Client: The target is a PqqD family protein from Bacillota: MYDFTKPKQKTLPVKLKNGKVIVLLPPNGYVLEAISEMQSSDETEAVKNIYSVFQQLLNQNKNGFKISRNDVFSYDVEEIQDFIANEYMDFVLSIQKDPN

The starting nanobody, numbered sequentially along its chain, is: EVQLVESGGGLVQAGGSLRLSCAASGFTFSVYAMGWYRQAPGKQRVVVASIRDDGSTKYSNSVKGRFTISRDNAKNTVYLQMNSLKPEDTAVYYCAKVAEIYYGDSTLYFYYWGQGTQVTVSS

Modelled complex:
């Protein structure tokens, strides 16, 4: 019997600015769509969307934490971009290479 | 920190050859597709060649038969061998890491760019 309640195998631990450690789950379809929308050629549009993308990906966590808009608005745009483009993207690609 | 460092650009006569290199660090090189793009003054950046993590390649029609992309996963390096250069090949050449994210029947592409290296082909 397949069990959708079983935790996913691959995770990414992240320490937030408030010191709280959250354990990220793989992206779902909503997070993937949000990342795709952020990849527009218009830098102004990408900046408008980055906080929403960051909030959505952080809310895919094993801990059950709810990450608010206020939690993410304290972050610098550049540090969010660096995290998504590098650490988070390595995580996403590692799942595709080894889906188990 | 992710770094893509292009080298090998310069001034060359038409019909000549150059080999571009892109040294990569700060990410898991073997799981990304890599590419070379170019931008001539006043024009949009366009694809020249790409190479996937499985080694498969694609080329723009303007460079097929003249340019060869390759990668060395042991050295975290991607190369572009450019033969039979033409003045229209004059551009800044950019190395890119390309995340190919599959979902459903769709593929999302996420790009990270190097600083570029100038290639100038004189007649």
């Amino acid at each position: 019997m397949y069990d959708f309640t079983k935790p996913k195998q691959k995770t990414l631990p992240v320490k937030l600015k408030n010191g709280k450690v959250i354990v990220l789950l793989p992206p779902n379809g909503y997070v993937l769509e949000a990342i795709s929308e952020m990849q527009s050629s218009d830098e102004t549009e990408a900046v408008k969307n980055i906080y929403s993308v960051f909030q959505q990906l952080l809310n895919q966590n094993k801990n059950g934490f709810k990450i608010s808009r206020n939690d993410v608005f304290s972050y610098d745009v550049e540090e969010i971009q660096d995290f998504i483009a590098n650490e988070y993207m390595d995580f996403v690609l590692s799942i595709q290479k080894d889906p188990n | 920190e992710v770094q893509l460092v292009e080298s090998g650009g310069g001034l060359v006569q038409a019909g000549g050859s150059l080999r571009l290199s892109c040294a990569a660090s700060g990410f898991t090189f073997s799981v990304y597709a890599m590419g070379w793009y170019r931008q001539a003054p006043g024009k949009q950046r366009v694809v020249v060649a790409s190479i996937r993590d499985d080694g498969s390649t694609k080329y723009s029609n303007s460079v097929k038969g003249r340019f060869t992309i390759s990668r060395d996963n042991a050295k975290n390096t991607v190369y572009l061998q450019m033969n039979s250069l033409k003045p229209e090949d004059t551009a800044v050449y950019y190395c890119a890491k390309v995340a190919e994210i599959y979902y459903g029947d769709s593929t999302l592409y996420f790009y990270y760019w190097g600083q570029g290296t100038q290639v100038t082909v004189s007649s």

Consultant: All structures and binding changes here are computed predictions, unconfirmed by measurement.

Client: Can you tell me whether Tyr32Phe with Phe110Ile damages the interface?

Consultant: Binder Tyr32, in CDR1, rests on target Met89 and Leu93 and hydrogen-bonds to Asp90. Binder Phe110, in CDR3, lies against target Met38, Gln39, Ala85 and Met89. Yes, predicted binding suffers greatly, and no reliable bound arrangement emerges. Losing the hydroxyl at 32, the ring at 110, or both could be responsible.

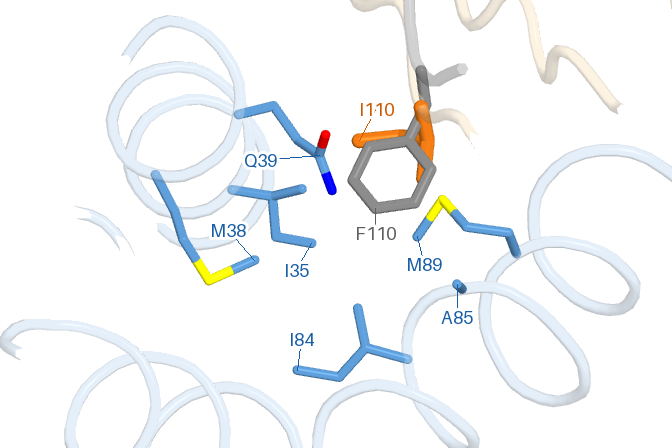
Phe110Ile near target Met38, Gln39, Ala85 and Met89, with the old side chain gray, the new one orange and target residues blue. Only one of the repeated predictions is pictured each time, with dashes for its possible hydrogen bonds; the description keeps to bonds found in a majority of the models.

Client: Is it correct that Phe110Tyr, at that same patch, outperforms the starting sequence?

Consultant: Correct, it is predicted to, and it becomes the parent sequence. Tyrosine keeps the ring's contacts and adds target Ile84, perhaps filling the site more fully. Binder Leu108 picks up target Ile35 and the binder's Tyr111 backbone bonds to target Gln39, although binder Val31 stops packing against target Leu93 and Lys97.

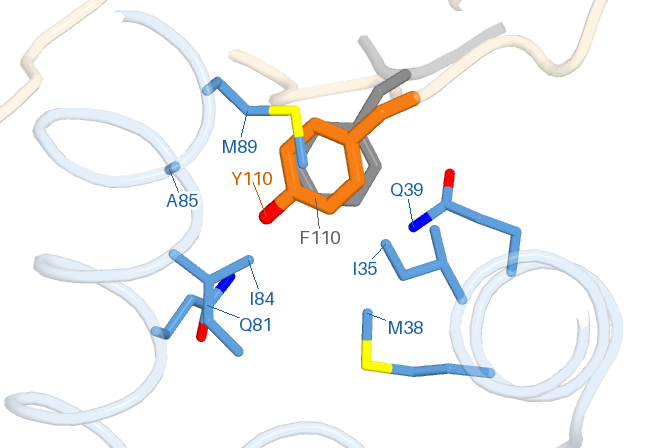
Phe110Tyr among target Met38, Gln39, Ile84, Ala85 and Met89.

Client: The binder's own Lys97, in CDR3, hydrogen-bonds to the backbone of target Ala85. Is Lys97His predicted to be the better binder?

Consultant: No, predicted far worse. Histidine only grazes Ala85, and binder Tyr111 loses its bond to target Gln39. The shorter side chain probably cannot reach far enough to replace lysine's hydrogen bond.

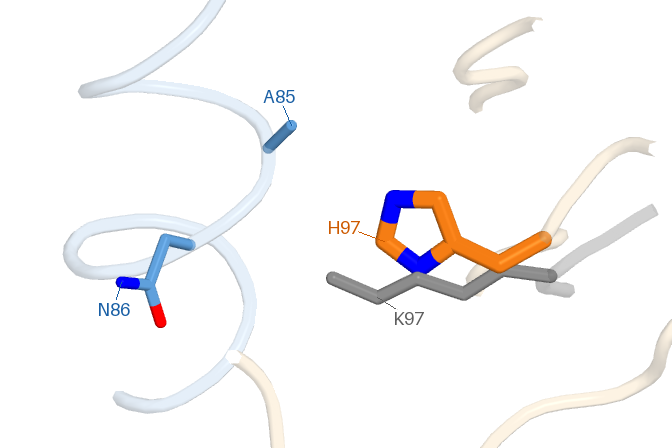
Binder Lys97His beside target Ala85 and Asn86.

Client: I'm thinking about Tyr110Leu. Worth it?

Consultant: That tyrosine covers target Met38, Gln39, Ile84, Ala85 and Met89. Probably not; binding is predicted to fall sharply. The binder cannot be placed with confidence, so its new contacts are unknown, but hydrophobicity without a ring seems insufficient here.

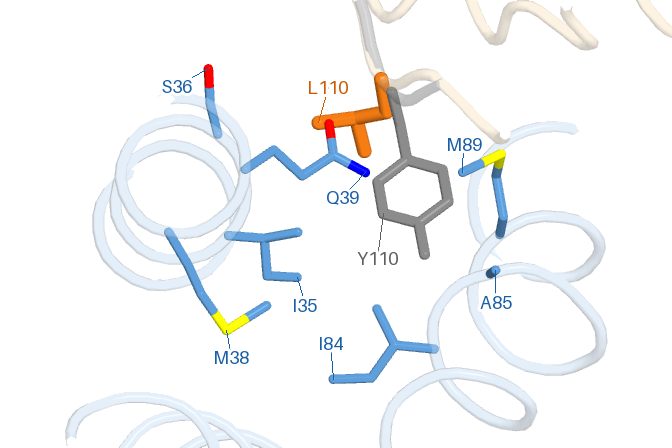
Tyr110Leu among target Met38, Gln39, Ile84, Ala85 and Met89.

Client: Glu100 in CDR3 hydrogen-bonds through its backbone to target Gln96. Is Glu100Leu worth synthesizing for tighter binding?

Consultant: Probably not; predicted binding looks unchanged, so glutamate stays. Leucine makes the same backbone bond, which may be why the side chain matters little.

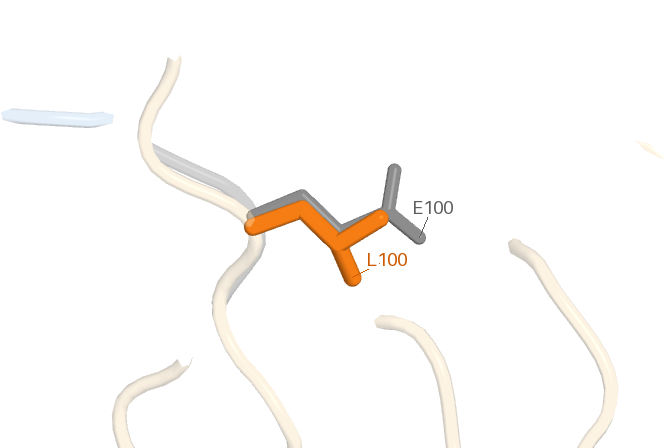
Glu100Leu, with no target residue close enough to be drawn.

Client: Would you expect Arg52Tyr with Tyr111Arg to help the binder engage?

Consultant: Arg52 in CDR2 has no lasting contact, while Tyr111 in CDR3 bonds to target Gln39 through its backbone. No, modelled engagement seems unaffected, and neither change is kept. Tyr52 also finds no steady partner and Arg111 retains the bond, suggesting that neither side chain contributes much.

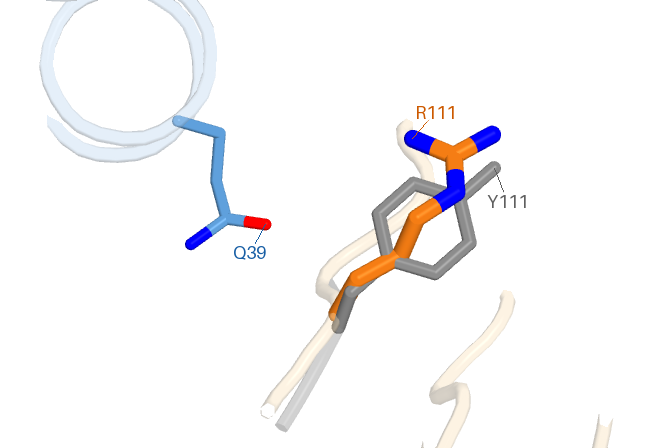
Tyr111Arg beside target Gln39.

Client: Thr28 in CDR1 just brushes target Asp90. Does Thr28Pro damage the interface?

Consultant: No, binding is predicted to hold, and the parent sequence stands. Proline settles against Asp90 and some packing appears elsewhere, but binder Gly26 loses its backbone bond to target Asn86. These effects may cancel.

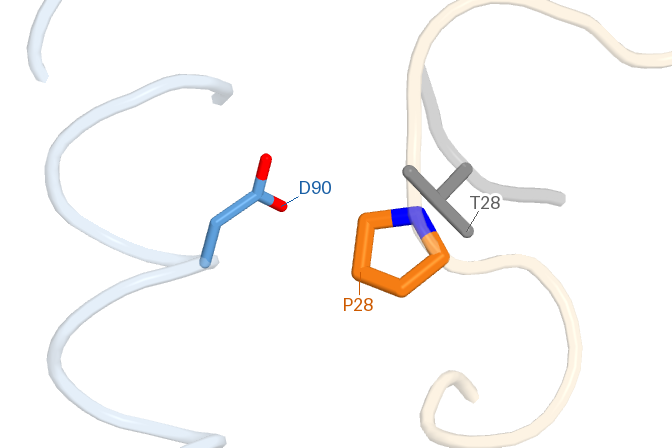
Thr28Pro beside target Asp90.

Client: Is it correct that Tyr102Leu with Tyr110Asn outperforms the parent sequence?

Consultant: In CDR3, Tyr102 makes a backbone bond to target Gln96, and Tyr110 occupies the patch around target Ala85 and Met89. The variant is predicted to underperform badly, with no dependable placement. I suspect small, polar asparagine suits that largely nonpolar patch poorly, but the two changes cannot be separated.

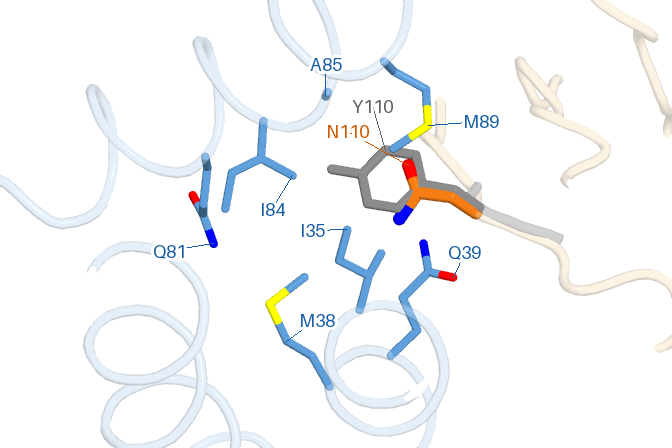
Tyr110Asn among target Met38, Gln39, Ile84, Ala85 and Met89.

Client: Is Thr28Asn with Tyr110Trp predicted to be the better binder?

Consultant: The threonine skims target Asp90, and the tyrosine spans target Met38, Gln39, Ile84, Ala85 and Met89. No, predicted worse. Asparagine stays just as marginal, while tryptophan loses Met38 and Ile84. Its larger ring may fit less well, though neither change is seen alone.

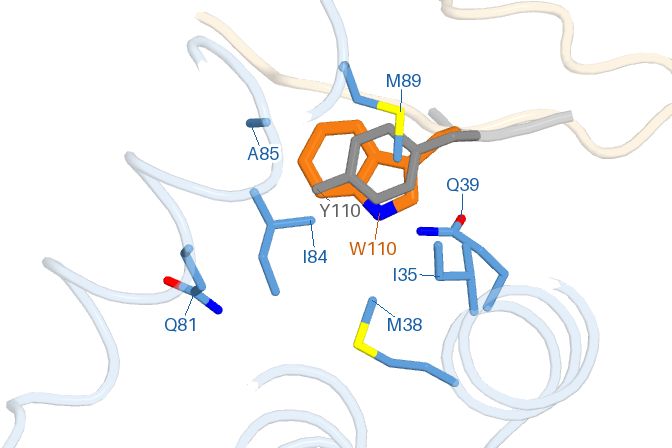
Tyr110Trp among target Met38, Gln39, Ile84, Ala85 and Met89.

Client: How about Phe27Met with Val31Leu, both in CDR1? Worth it?

Consultant: Phe27 hardly reaches target Asn86, and Val31 has a backbone bond to target Lys97. Probably, yes. A gain in binding is predicted, and both changes enter the parent sequence. Leu31 lies against target Asp90, Leu93 and Lys97, while Met27 only grazes Asp90. Binder Thr28 gains a hydrogen bond to Asp90, and binder Val2 meets target Ala85. Leucine's longer reach is a plausible cause, but methionine may contribute.

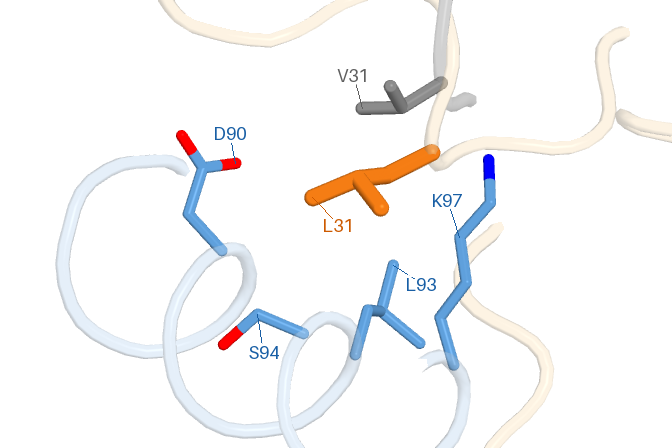
Val31Leu beside target Asp90, Leu93, Ser94 and Lys97.

Client: Leu108 in CDR3 touches target Leu32, Ile35 and Ser36. Is Leu108Tyr worth synthesizing if I want tighter binding?

Consultant: Yes, likely worth it: predicted binding improves, and the change is carried forward. Tyrosine lies on target Leu32 and Glu33. Binder Ile101 now reaches Leu32 too, and binder Tyr103 meets target Asn28 and bonds to the Gly29 backbone. The ring may help seat the whole loop against this helix.

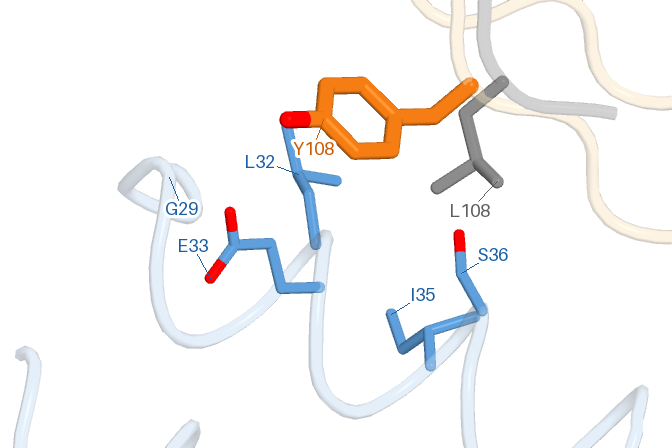
Leu108Tyr near target Gly29, Leu32, Glu33, Ile35 and Ser36.

Client: With that tyrosine on target Leu32 and Glu33, would you expect Tyr108Arg to help?

Consultant: No, it is expected to hinder engagement severely. Arginine rests on target Ser36 instead, forming no salt bridge with Glu33, and binder Tyr103 loses its newly gained contacts. A flexible, charged chain probably cannot support the loop as the ring does.

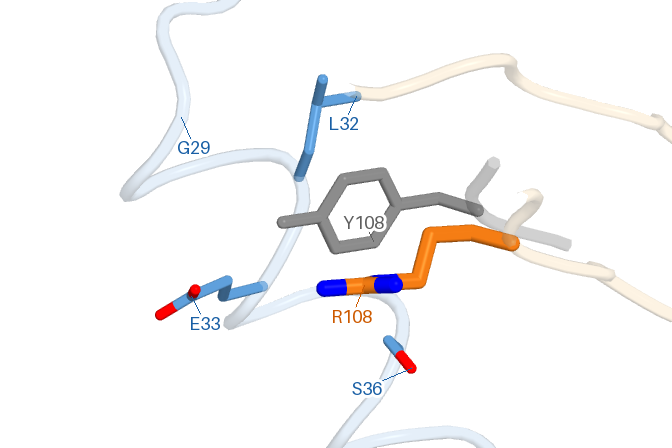
Tyr108Arg near target Gly29, Leu32, Glu33 and Ser36.

Client: Asp53 in CDR2 forms a salt bridge with target Lys97. Can you tell me whether Asp53Glu damages the interface?

Consultant: No, predicted binding holds, and aspartate stays. Glutamate makes no persistent contact, and binder Thr28 loses its backbone bond to target Asp90. The contacts do not explain this tolerance; perhaps the bridge is exposed to water and worth little.

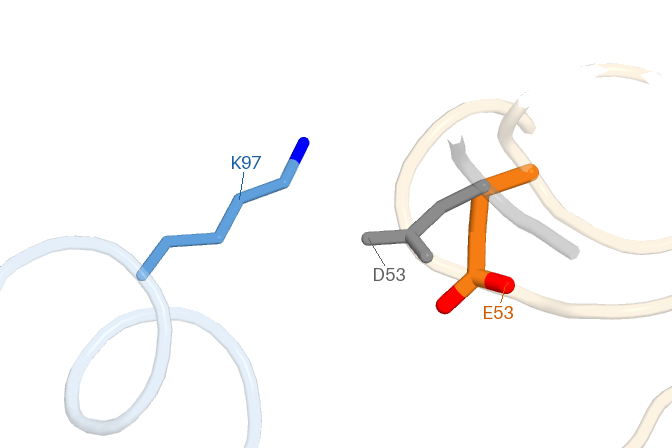
Asp53Glu beside target Lys97.

Client: Is it correct that binder Lys97Val with Tyr108Ile outperforms the parent sequence?

Consultant: The lysine bonds to target Ala85's backbone, and the tyrosine covers target Leu32 and Glu33. This variant is predicted to underperform by a wide margin. Valine has no stable contact, while isoleucine touches target Leu32 and Ser36. Binder Val2 and Gly26 also lose contacts with target Asn86. The missing bond and the missing ring could each matter.

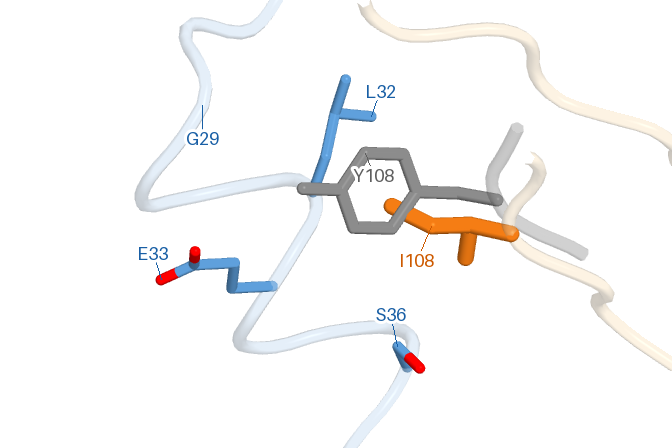
Tyr108Ile near target Gly29, Leu32, Glu33 and Ser36.

Client: Binder Tyr32 rests on target Met89 and Leu93 and bonds to Asp90's side chain and backbone. Is Tyr32Arg predicted to be better?

Consultant: No, predicted far worse. Arginine forms a salt bridge with Asp90, bonds to target Ala85's backbone and keeps Leu93, but leaves Met89. Binder Gly26 and Thr28 lose their backbone bonds to the target. Charge pairing apparently cannot make up for the ring's packing and a well-seated CDR1.

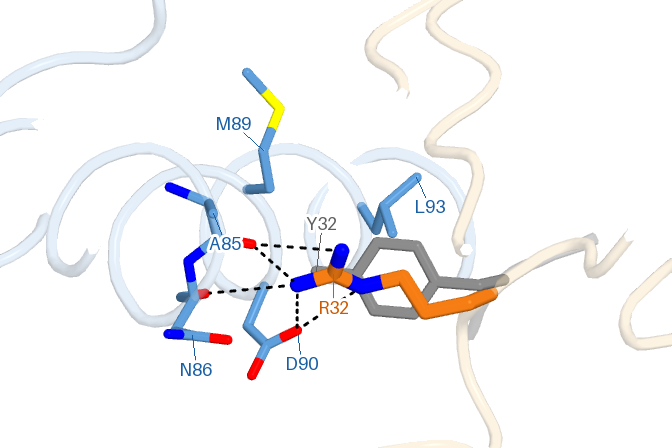
Tyr32Arg near target Ala85, Asn86, Met89, Asp90 and Leu93.

Client: I'm considering Ser30Pro with Tyr110Ser. Worth it?

Consultant: Ser30 in CDR1 brushes target Lys97, and binder Tyr110 now sits against target Gln39, Ile84, Ala85 and Met89. Probably not; binding is predicted to fall. Proline has no steady partner, and serine retains only Met89. Serine is probably too small for the patch, though proline may share the blame.

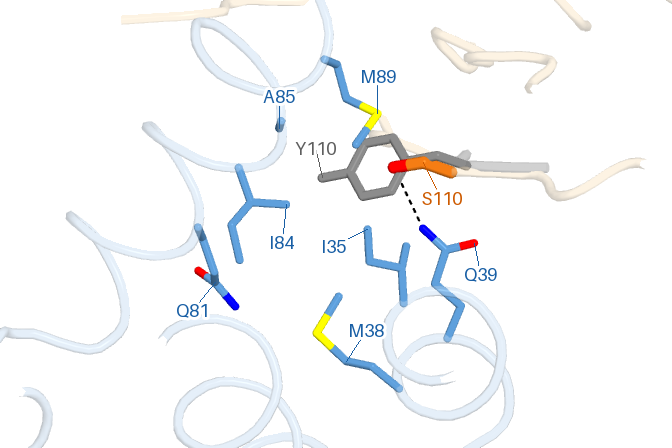
Tyr110Ser among target Gln39, Ile84, Ala85 and Met89.

Client: Is binder Lys97Tyr worth synthesizing for tighter binding, given the lysine's bond to target Ala85's backbone?

Consultant: Probably not; computed binding looks unchanged, so lysine stays. Tyrosine makes the same bond, which histidine and valine do not. Reaching that backbone with a hydrogen-bond donor seems to matter more than charge.

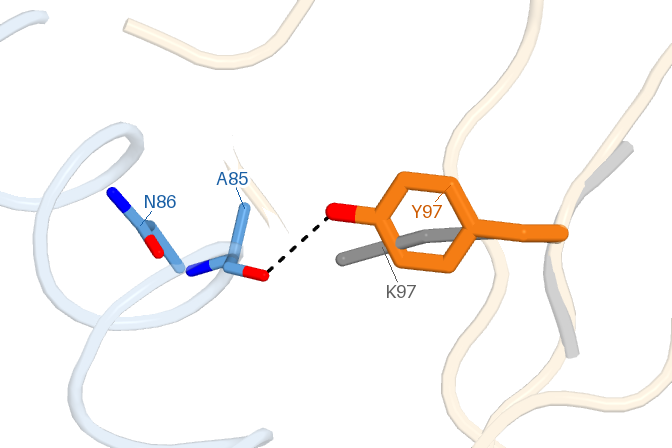
Binder Lys97Tyr beside target Ala85 and Asn86.

Client: Which variant ranks best overall?

Consultant: The one carrying Phe27Met, Val31Leu, Leu108Tyr and Phe110Tyr. It is predicted to bind far better than the start, with moderate confidence in the modelled interface. Its sequence is: EVQLVESGGGLVQAGGSLRLSCAASGMTFSLYAMGWYRQAPGKQRVVVASIRDDGSTKYSNSVKGRFTISRDNAKNTVYLQMNSLKPEDTAVYYCAKVAEIYYGDSTYYYYYWGQGTQVTVSS

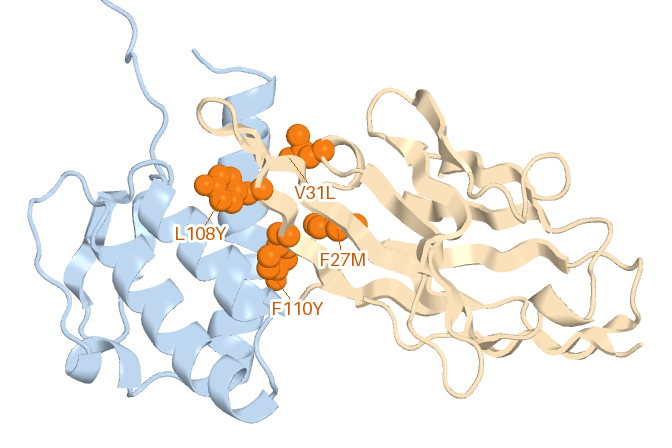
The whole final complex, with the target pale blue, the binder pale orange and side chains that differ from the start as orange spheres.

Client: So what does this target want from a binder?

Consultant: The predictions favor tyrosines laid against its helices: binder position 110 on target Gln39, Ile84, Ala85 and Met89, position 108 on target Leu32 and Glu33, and position 32 on target Met89 and Leu93, with hydrogen bonds to Asp90. Binder position 97 appears to need a long donor, lysine or tyrosine, that reaches target Ala85's backbone. Leucine at 31, against target Leu93, is favored in combination with methionine at 27.

Binder positions 100 and 111 bond through their backbones and tolerate the changes tried, and proline at 28, tyrosine at 52 and glutamate at 53 also look neutral. The predictions argue against short side chains at 97 and against leucine at 110, where variants with isoleucine, asparagine, serine or tryptophan also fare worse, each alongside another change. They also disfavor trading the rings at 32 or 108 for arginine, even with an acidic target residue close by.